Shaping a minibinder for a Lishizhenia receiver domain

A phenylalanine on a helix of the target sits in the middle of this site, with other greasy side chains nearby and acidic residues at the edges. The target is a response regulator receiver domain-containing protein from Lishizhenia, and the binder is a 68-residue helical minibinder. Structures and outcomes are computed, not measured, with each binding change reflecting how a structure prediction model rates the mutant's interface.

Target sequence, possibly one domain of the protein: MQKVILIDDDHITHFIFENLLSDEGIDFKAYDSAQSFLNENKSVEDCILLMDVNMPVISGYQLWSILNENYDLSSTSVTIFTSDIRVKNEFSSLNSNVHFIEKHEVNLDTIKALQHGDR

Starting binder: SSEEDRSELLRLFARVFREVRDIKDLDEVEEVLDRDVREFFKEKGIEPTPEIQRAIERFRRFLRRFHQ

A model of the two together, with the target as the first chain:
Amino acid sequence: MQKVILIDDDHITHFIFENLLSDEGIDFKAYDSAQSFLNENKSVEDCILLMDVNMPVISGYQLWSILNENYDLSSTSVTIFTSDIRVKNEFSSLNSNVHFIEKHEVNLDTIKALQHGDR
Amino acid sequence: SSEEDRSELLRLFARVFREVRDIKDLDEVEEVLDRDVREFFKEKGIEPTPEIQRAIERFRRFLRRFHQ
């Protein structure tokens, strides 16, 4: 299974993903900010990238713009991970190539469904 | 199923975390956790397995770190 990368400033989300994925042998990395992700990752390959929108300093909107303009996303699935349905409507009007999951819907099956090639 | 029970347990943890986020008293935080865990097993009609007990202890440690 592809590596999972989560970008979310809420640490309970990190805990949930760790507990969902660790017993499955799935590579998982979490970042508590867009800045820490961008500093450590100058490229992404063959991964499932999930990002929250409501993050301080660099929002998920800004992060998506940076990724879309400066990164090769051809082998990476990108998912917006949020509790706010207004975010889905805004991203749909700007870009149709992202997945969308509401935070209460997350489980192992919904994460596995985000693998590259399932778009 | 055990996968469904695990997913429900993790949703419980998310709920507990949000309930206790603004509670400063660690004894009160632990009381909320213990109460909600007891209620979870009562609803399921089951006893915790060693694996589930370890997950609860990992979450308890997570809560303690967050409130320090």
């Amino acid at each position: 299974m592809q590596k999972v990368i989560l970008i979310d400033d809420d640490h309970i989300t990190h805990f949930i993903f760790e507990n969902l994925l660790s017993d499955e042998g799935i590579d998982f990395k979490a970042y508590d900010s867009a800045q820490s992700f961008l500093n450590e990752n100058k490229s992404v390959e063959d991964c499932i990238l999930l990002m929250d929108v409501n993050m301080p300093v660099i929002s998920g909107y800004q992060l998506w713009s940076i990724l879309n303009e400066n990164y090769d996303l051809s082998s990476t699935s990108v998912t917006i991970f949020t509790s706010d349905i207004r975010v889905k409507n805004e991203f749909s009007s700007l870009n149709s190539n992202v997945h969308f999951i509401e935070k209460h819907e997350v489980n192992l099956d919904t994460i596995k469904a985000l693998q590259h090639g399932d778009r | 199923s055990s996968e469904e029970d695990r997913s429900e347990l993790l949703r419980l943890f998310a709920r507990v975390f949000r309930e206790v986020r603004d509670i400063k008293d660690l004894d009160e935080v632990e009381e909320v956790l213990d109460r909600d865990v007891r209620e979870f097993f009562k609803e399921k009609g089951i006893e915790p397995t060693p694996e589930i007990q370890r997950a609860i202890e990992r979450f308890r440690r997570f809560l303690r770190r967050f409130h320090q």

The central phenylalanine is target F15, initially met by binder F13, F59 and F62. Each mutant is made from, and compared with, the parent sequence, meaning the best design so far.

1. What do E3R, R6K and R11K do together in the binder's first helix? Prediction: Affinity is higher, and this mutant becomes the parent sequence. Binder E3 lay near the like-charged target E24, whereas R3 just brushes target E24 and L108. Binder K6 keeps the hydrogen bond R6 made to the target's N19 backbone, gives up its contacts with L20, and forms a salt bridge with D23 instead of E24. Binder position 11 grazes target H104 either way. Relief of charge repulsion may help, but no replacement can be credited alone.

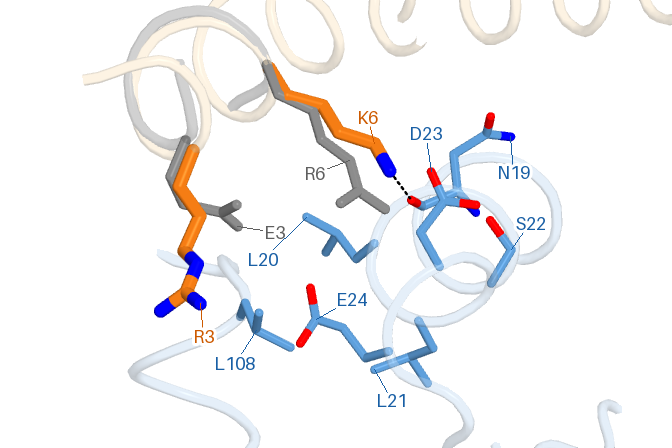
R6K and E3R near target N19, L20, D23, E24 and L108, with old side chains gray, new ones orange and target residues blue. These views use one predicted model apiece and draw its polar contacts as dashes; a bond that most other predictions lack is treated as absent in the text.

2. How does A14L, also in helix 1, fare? Prediction: The mutant is expected to be a weaker binder and is dropped. Alanine only skims target I12, while leucine packs against it, and binder R3 gains a salt bridge with target D109. These added contacts do not explain the decline, though the larger side chain might crowd its neighbors.

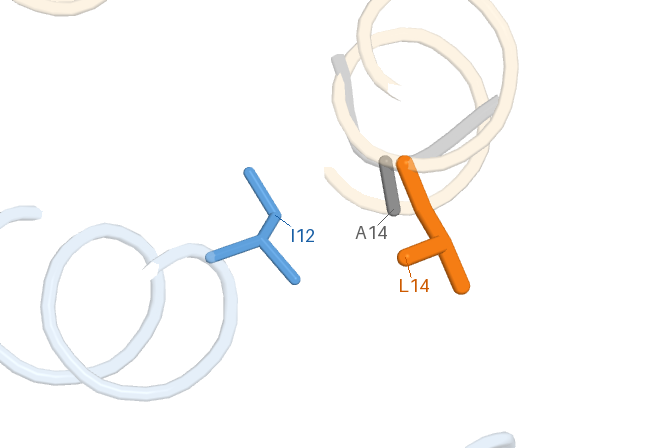
A14L beside target I12.

3. What happens with F66E, near the end of helix 3? Prediction: This is a better predicted binder, so E66 is carried forward. The phenylalanine had no consistent target contact. Glutamate rests against target H11 and hydrogen bonds to it, plausibly because a carboxylate is a good acceptor for a histidine ring. The bridge from binder R3 to target D109 appears too, but it also accompanied the unfavorable A14L.

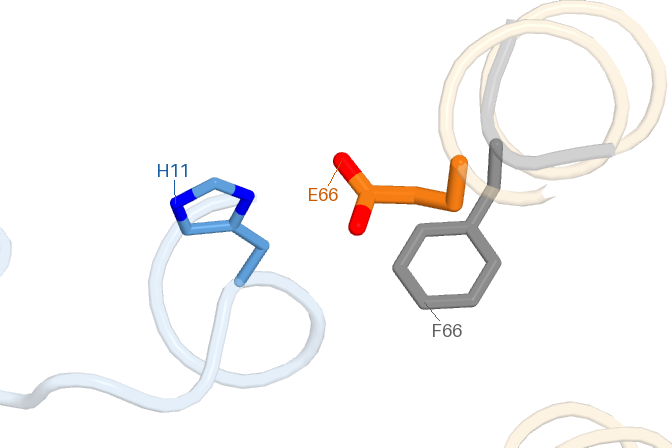
F66E beside target H11.

4. Does F13L in helix 1 make a difference? Prediction: Affinity is essentially unchanged, and the parent sequence stays. Binder F13 packs against target F15, which the smaller leucine hardly reaches. Binder K11 meanwhile gains a hydrogen bond to the target's H104 backbone. An aromatic ring seems dispensable here when the substitute is still hydrophobic.

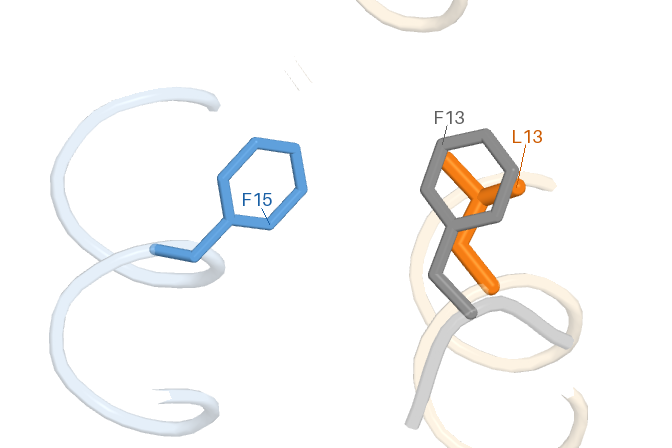
F13L beside target F15.

5. What follows from A55L in helix 3? Prediction: A stronger binder is expected, and L55 joins the parent sequence. Alanine made only glancing contact with target F15. Leucine packs against both F15 and N19 of the target, and binder L10 now lies against F15 as well. The longer nonpolar side chain probably fills spare room and buries more of the ring.

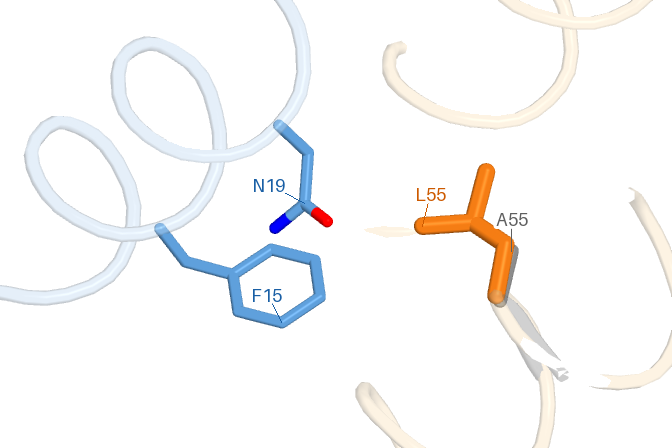
A55L with target F15 and N19.

6. What comes of combining L10F and F17M in helix 1 with R58V in helix 3? Prediction: Affinity is far lower, and the mutant is discarded. In the parent sequence, L10 covers target F15, N19 and L20, F17 meets target I12, and R58 lies along target F15 while hydrogen bonding to N19. The mutant cannot be placed reliably, so its contacts are unknown. Valine cannot make that side-chain bond and phenylalanine may be too bulky at position 10, but their effects are inseparable.

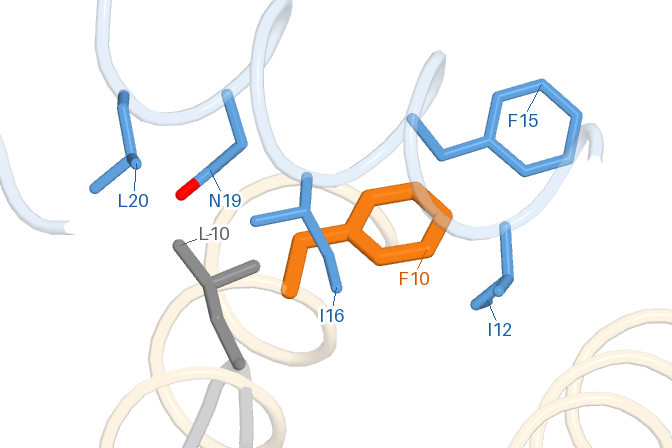
L10F with target I12, F15, I16, N19 and L20.

7. How does the binder respond to L12N in helix 1? Prediction: It binds about as well as before, and the replacement is not kept. Neither leucine nor asparagine maintains contact with the target, which may be why a switch to a polar side chain passes unnoticed.

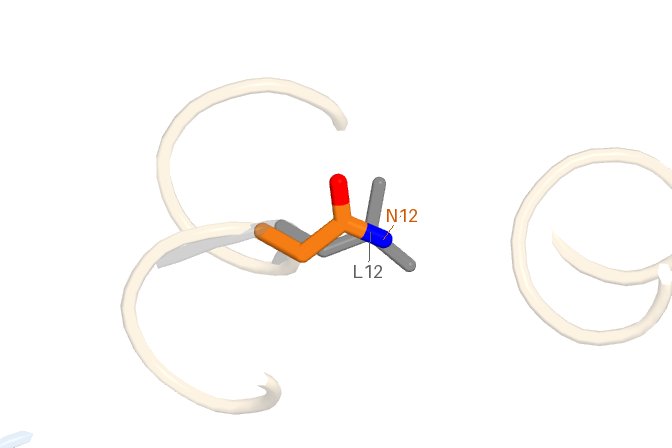
L12N, with no target residue close enough to draw.

8. What about F17Y, further along that helix? Prediction: Affinity holds level, so F17 stays. Both rings pack against target I12, suggesting that the added hydroxyl is accommodated without contributing much. Elsewhere, binder R3 settles against target L108 but also approaches the like-charged target K112.

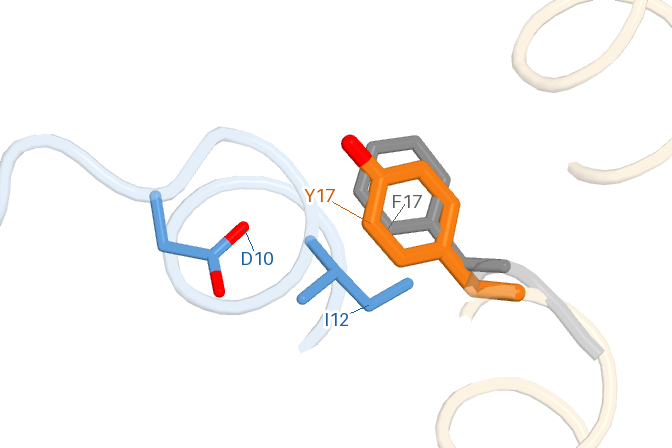
F17Y with target D10 and I12.

9. What does F13H do in helix 1? Prediction: The result is a poorer predicted binder, which is set aside. Packing against target F15 gives way to faint contact with target I12 and F15. Leucine also loosened this packing, at no evident cost, so the likelier problem is histidine's polarity in greasy surroundings.

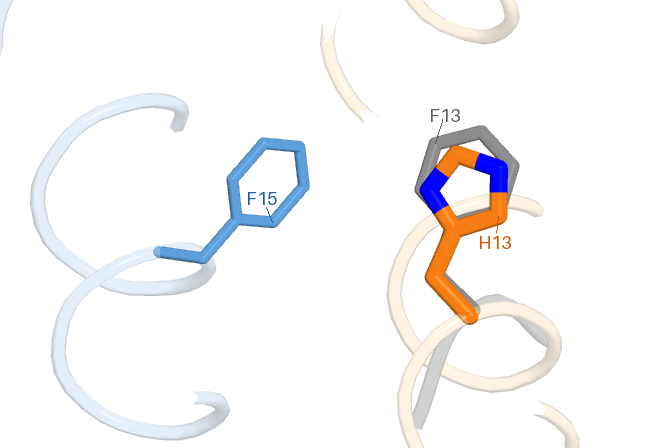
F13H beside target F15.

10. Does V32I in helix 2 alter binding? Prediction: No real shift in affinity is expected, and V32 remains. Neither side chain engages the target, so the extra carbon probably has little to offer the interface. Binder R3 again comes near the positive target K112.

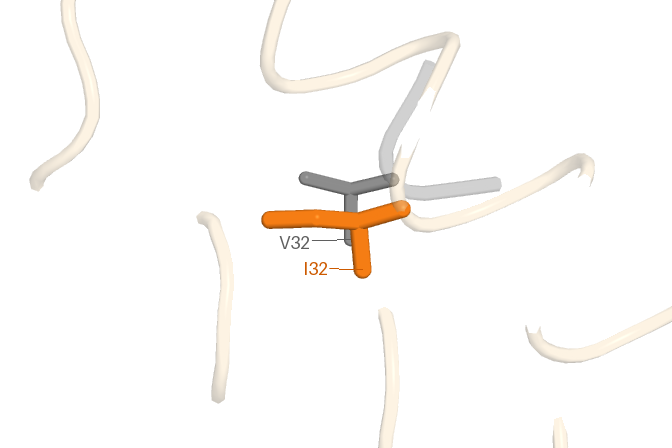
V32I, with no target residue near enough to show.

11. What is the effect of E47P in a binder loop? Prediction: The mutant and the parent sequence are comparable binders, so the parent stands. This position has no lasting target contact before or after. Proline restricts the backbone and removes a negative charge, and the loop apparently tolerates both.

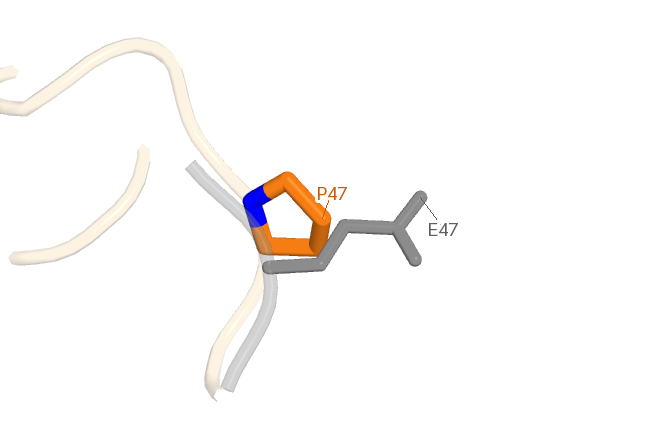
E47P, with no target residue in drawing range.

12. How do F17L in helix 1 and F62Q and E66T in helix 3 fare together? Prediction: A much weaker binder is expected, and none is adopted. The parent sequence uses F17 against target I12, F62 against target H11, I12 and F15, and E66 to hydrogen bond with target H11. No dependable arrangement emerges for the mutant. Losing two rings and the carboxylate could undo this end of the interface, although each one's share is unknown.

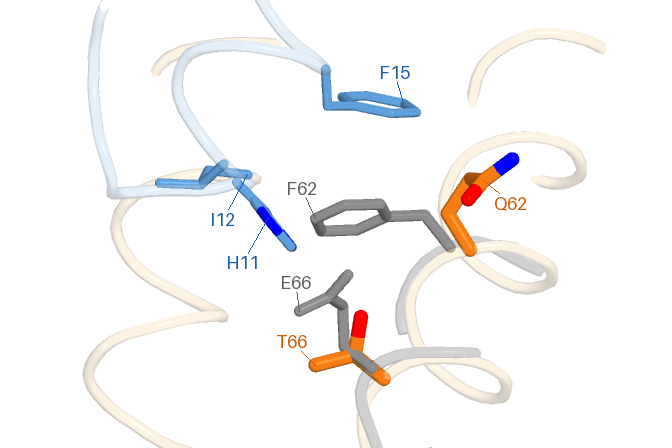
F62Q and E66T, laid onto the earlier design's pose, with target H11, I12 and F15.

13. What if K6N in helix 1 accompanies E51R and F59L in helix 3? Prediction: Affinity is sharply lower, and the parent sequence is retained. Binder K6 had bonded to the target's N19 backbone and paired with target D23, binder E51 sat near that same acid, and binder F59 packed on target I12 and F15. The mutant's position on the target is uncertain. Arginine might suit D23 better than glutamate does, but any benefit could be masked by losing the lysine and the ring.

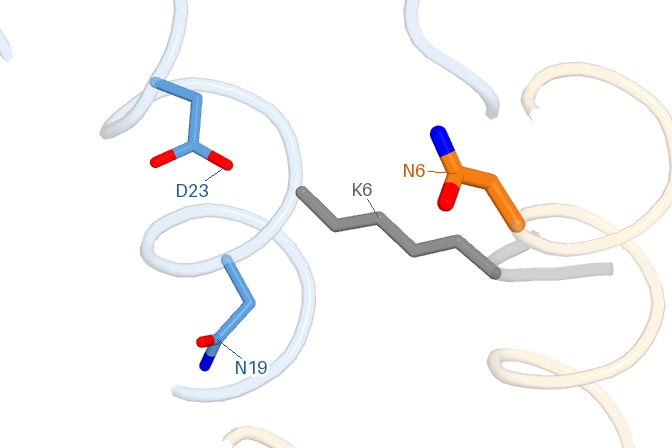
K6N, laid onto the earlier design's pose, with target N19 and D23.

14. How does F13L behave alongside D27E in helix 2 and I52L in helix 3? Prediction: Affinity is about the same, and nothing is carried forward. Binder L13 lightly touches target I12 and F15 in place of the firmer packing on F15, while binder R3 nears target K112. The other two replacements are conservative and make no sustained target contact. This agrees with the result for F13L alone.

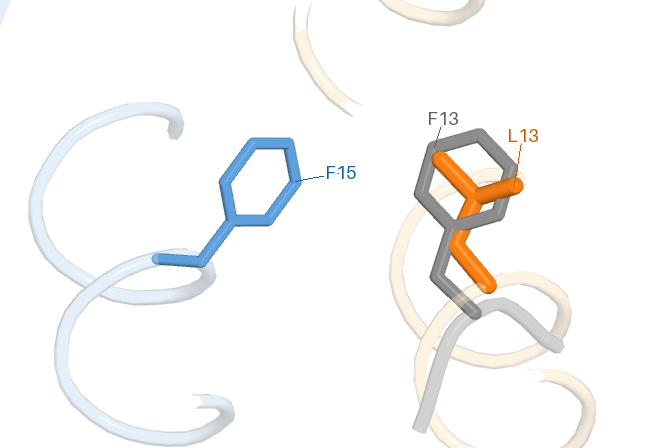
F13L next to target F15.

15. What does the loop replacement I23M bring? Prediction: The mutant is neither a stronger nor a weaker binder, so I23 stays. One hydrophobic side chain replaces another, and neither holds contact with the target. Binder R3 lies close to target K112, as in several other neutral mutants.

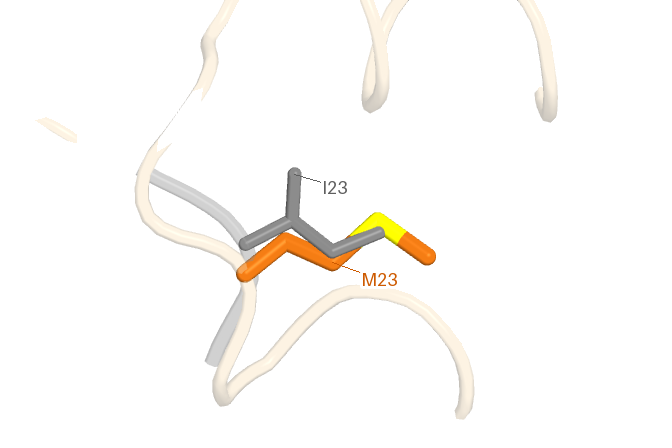
I23M, with no target residue close enough to appear.

16. What results from R3Y in helix 1 with F59M and F62I in helix 3? Prediction: This is a far poorer predicted binder and is rejected. Binder R3 only grazed target L108, but binder F59 and F62 both packed on target I12 and F15, with F62 also reaching H11. The model finds no trustworthy placement for the mutant. Methionine and isoleucine are hydrophobic too, so ring size and shape may matter, though R3Y could also contribute.

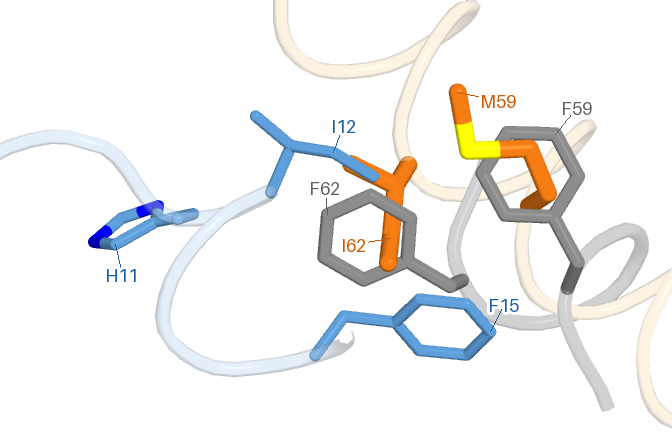
F62I and F59M with target H11, I12 and F15.

17. How do R3N in helix 1 and L55N and R58M in helix 3 play out? Prediction: Affinity is much lower, and the parent sequence is unchanged. Binder N3 no longer brushes target L108. Binder N55 hydrogen bonds to target N19 but loses leucine's packing on F15 and N19, while binder M58 still lies on target F15 without arginine's bond to N19. Binder K6 now packs on target N19 and cedes its D23 salt bridge to binder R54, and binder L10 leaves target F15. Thinner cover over F15 is a plausible cause, mirroring A55L, but the replacements are not tested separately.

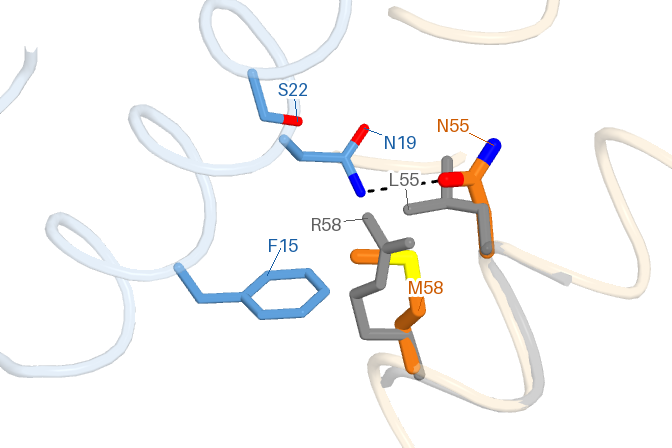
L55N and R58M with target F15, N19 and S22.

The best design overall is mutant 5, carrying E3R, R6K, R11K, F66E and A55L. Its modelled interface is confident, and its predicted affinity is far higher than that of the starting binder.

Final binder: SSREDKSELLKLFARVFREVRDIKDLDEVEEVLDRDVREFFKEKGIEPTPEIQRLIERFRRFLRREHQ

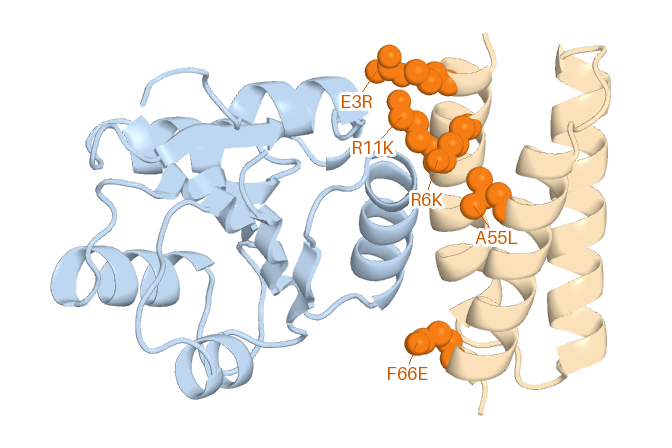
The whole final complex, with the target pale blue, the binder pale orange and side chains that differ from the start as orange spheres.

For this target, the predictions favor close nonpolar cover over I12 and F15, supplied by binder L10, F13, F17, L55, F59 and F62. Leucine beats alanine at position 55, position 13 accepts phenylalanine or leucine, and position 17 accepts phenylalanine or tyrosine. Keeping L10, F59 and F62 looks prudent, though they are only replaced in combinations.

Around that patch, the favored design pairs binder E66 with target H11, binder R58 with target N19, and binder K6 with target D23 and the N19 backbone. Binder K11 reaches the target's H104 backbone. The predictions argue against leucine at binder position 14, histidine at 13, and changing several interface side chains at once, while the replacements tried away from the target offer no predicted gain.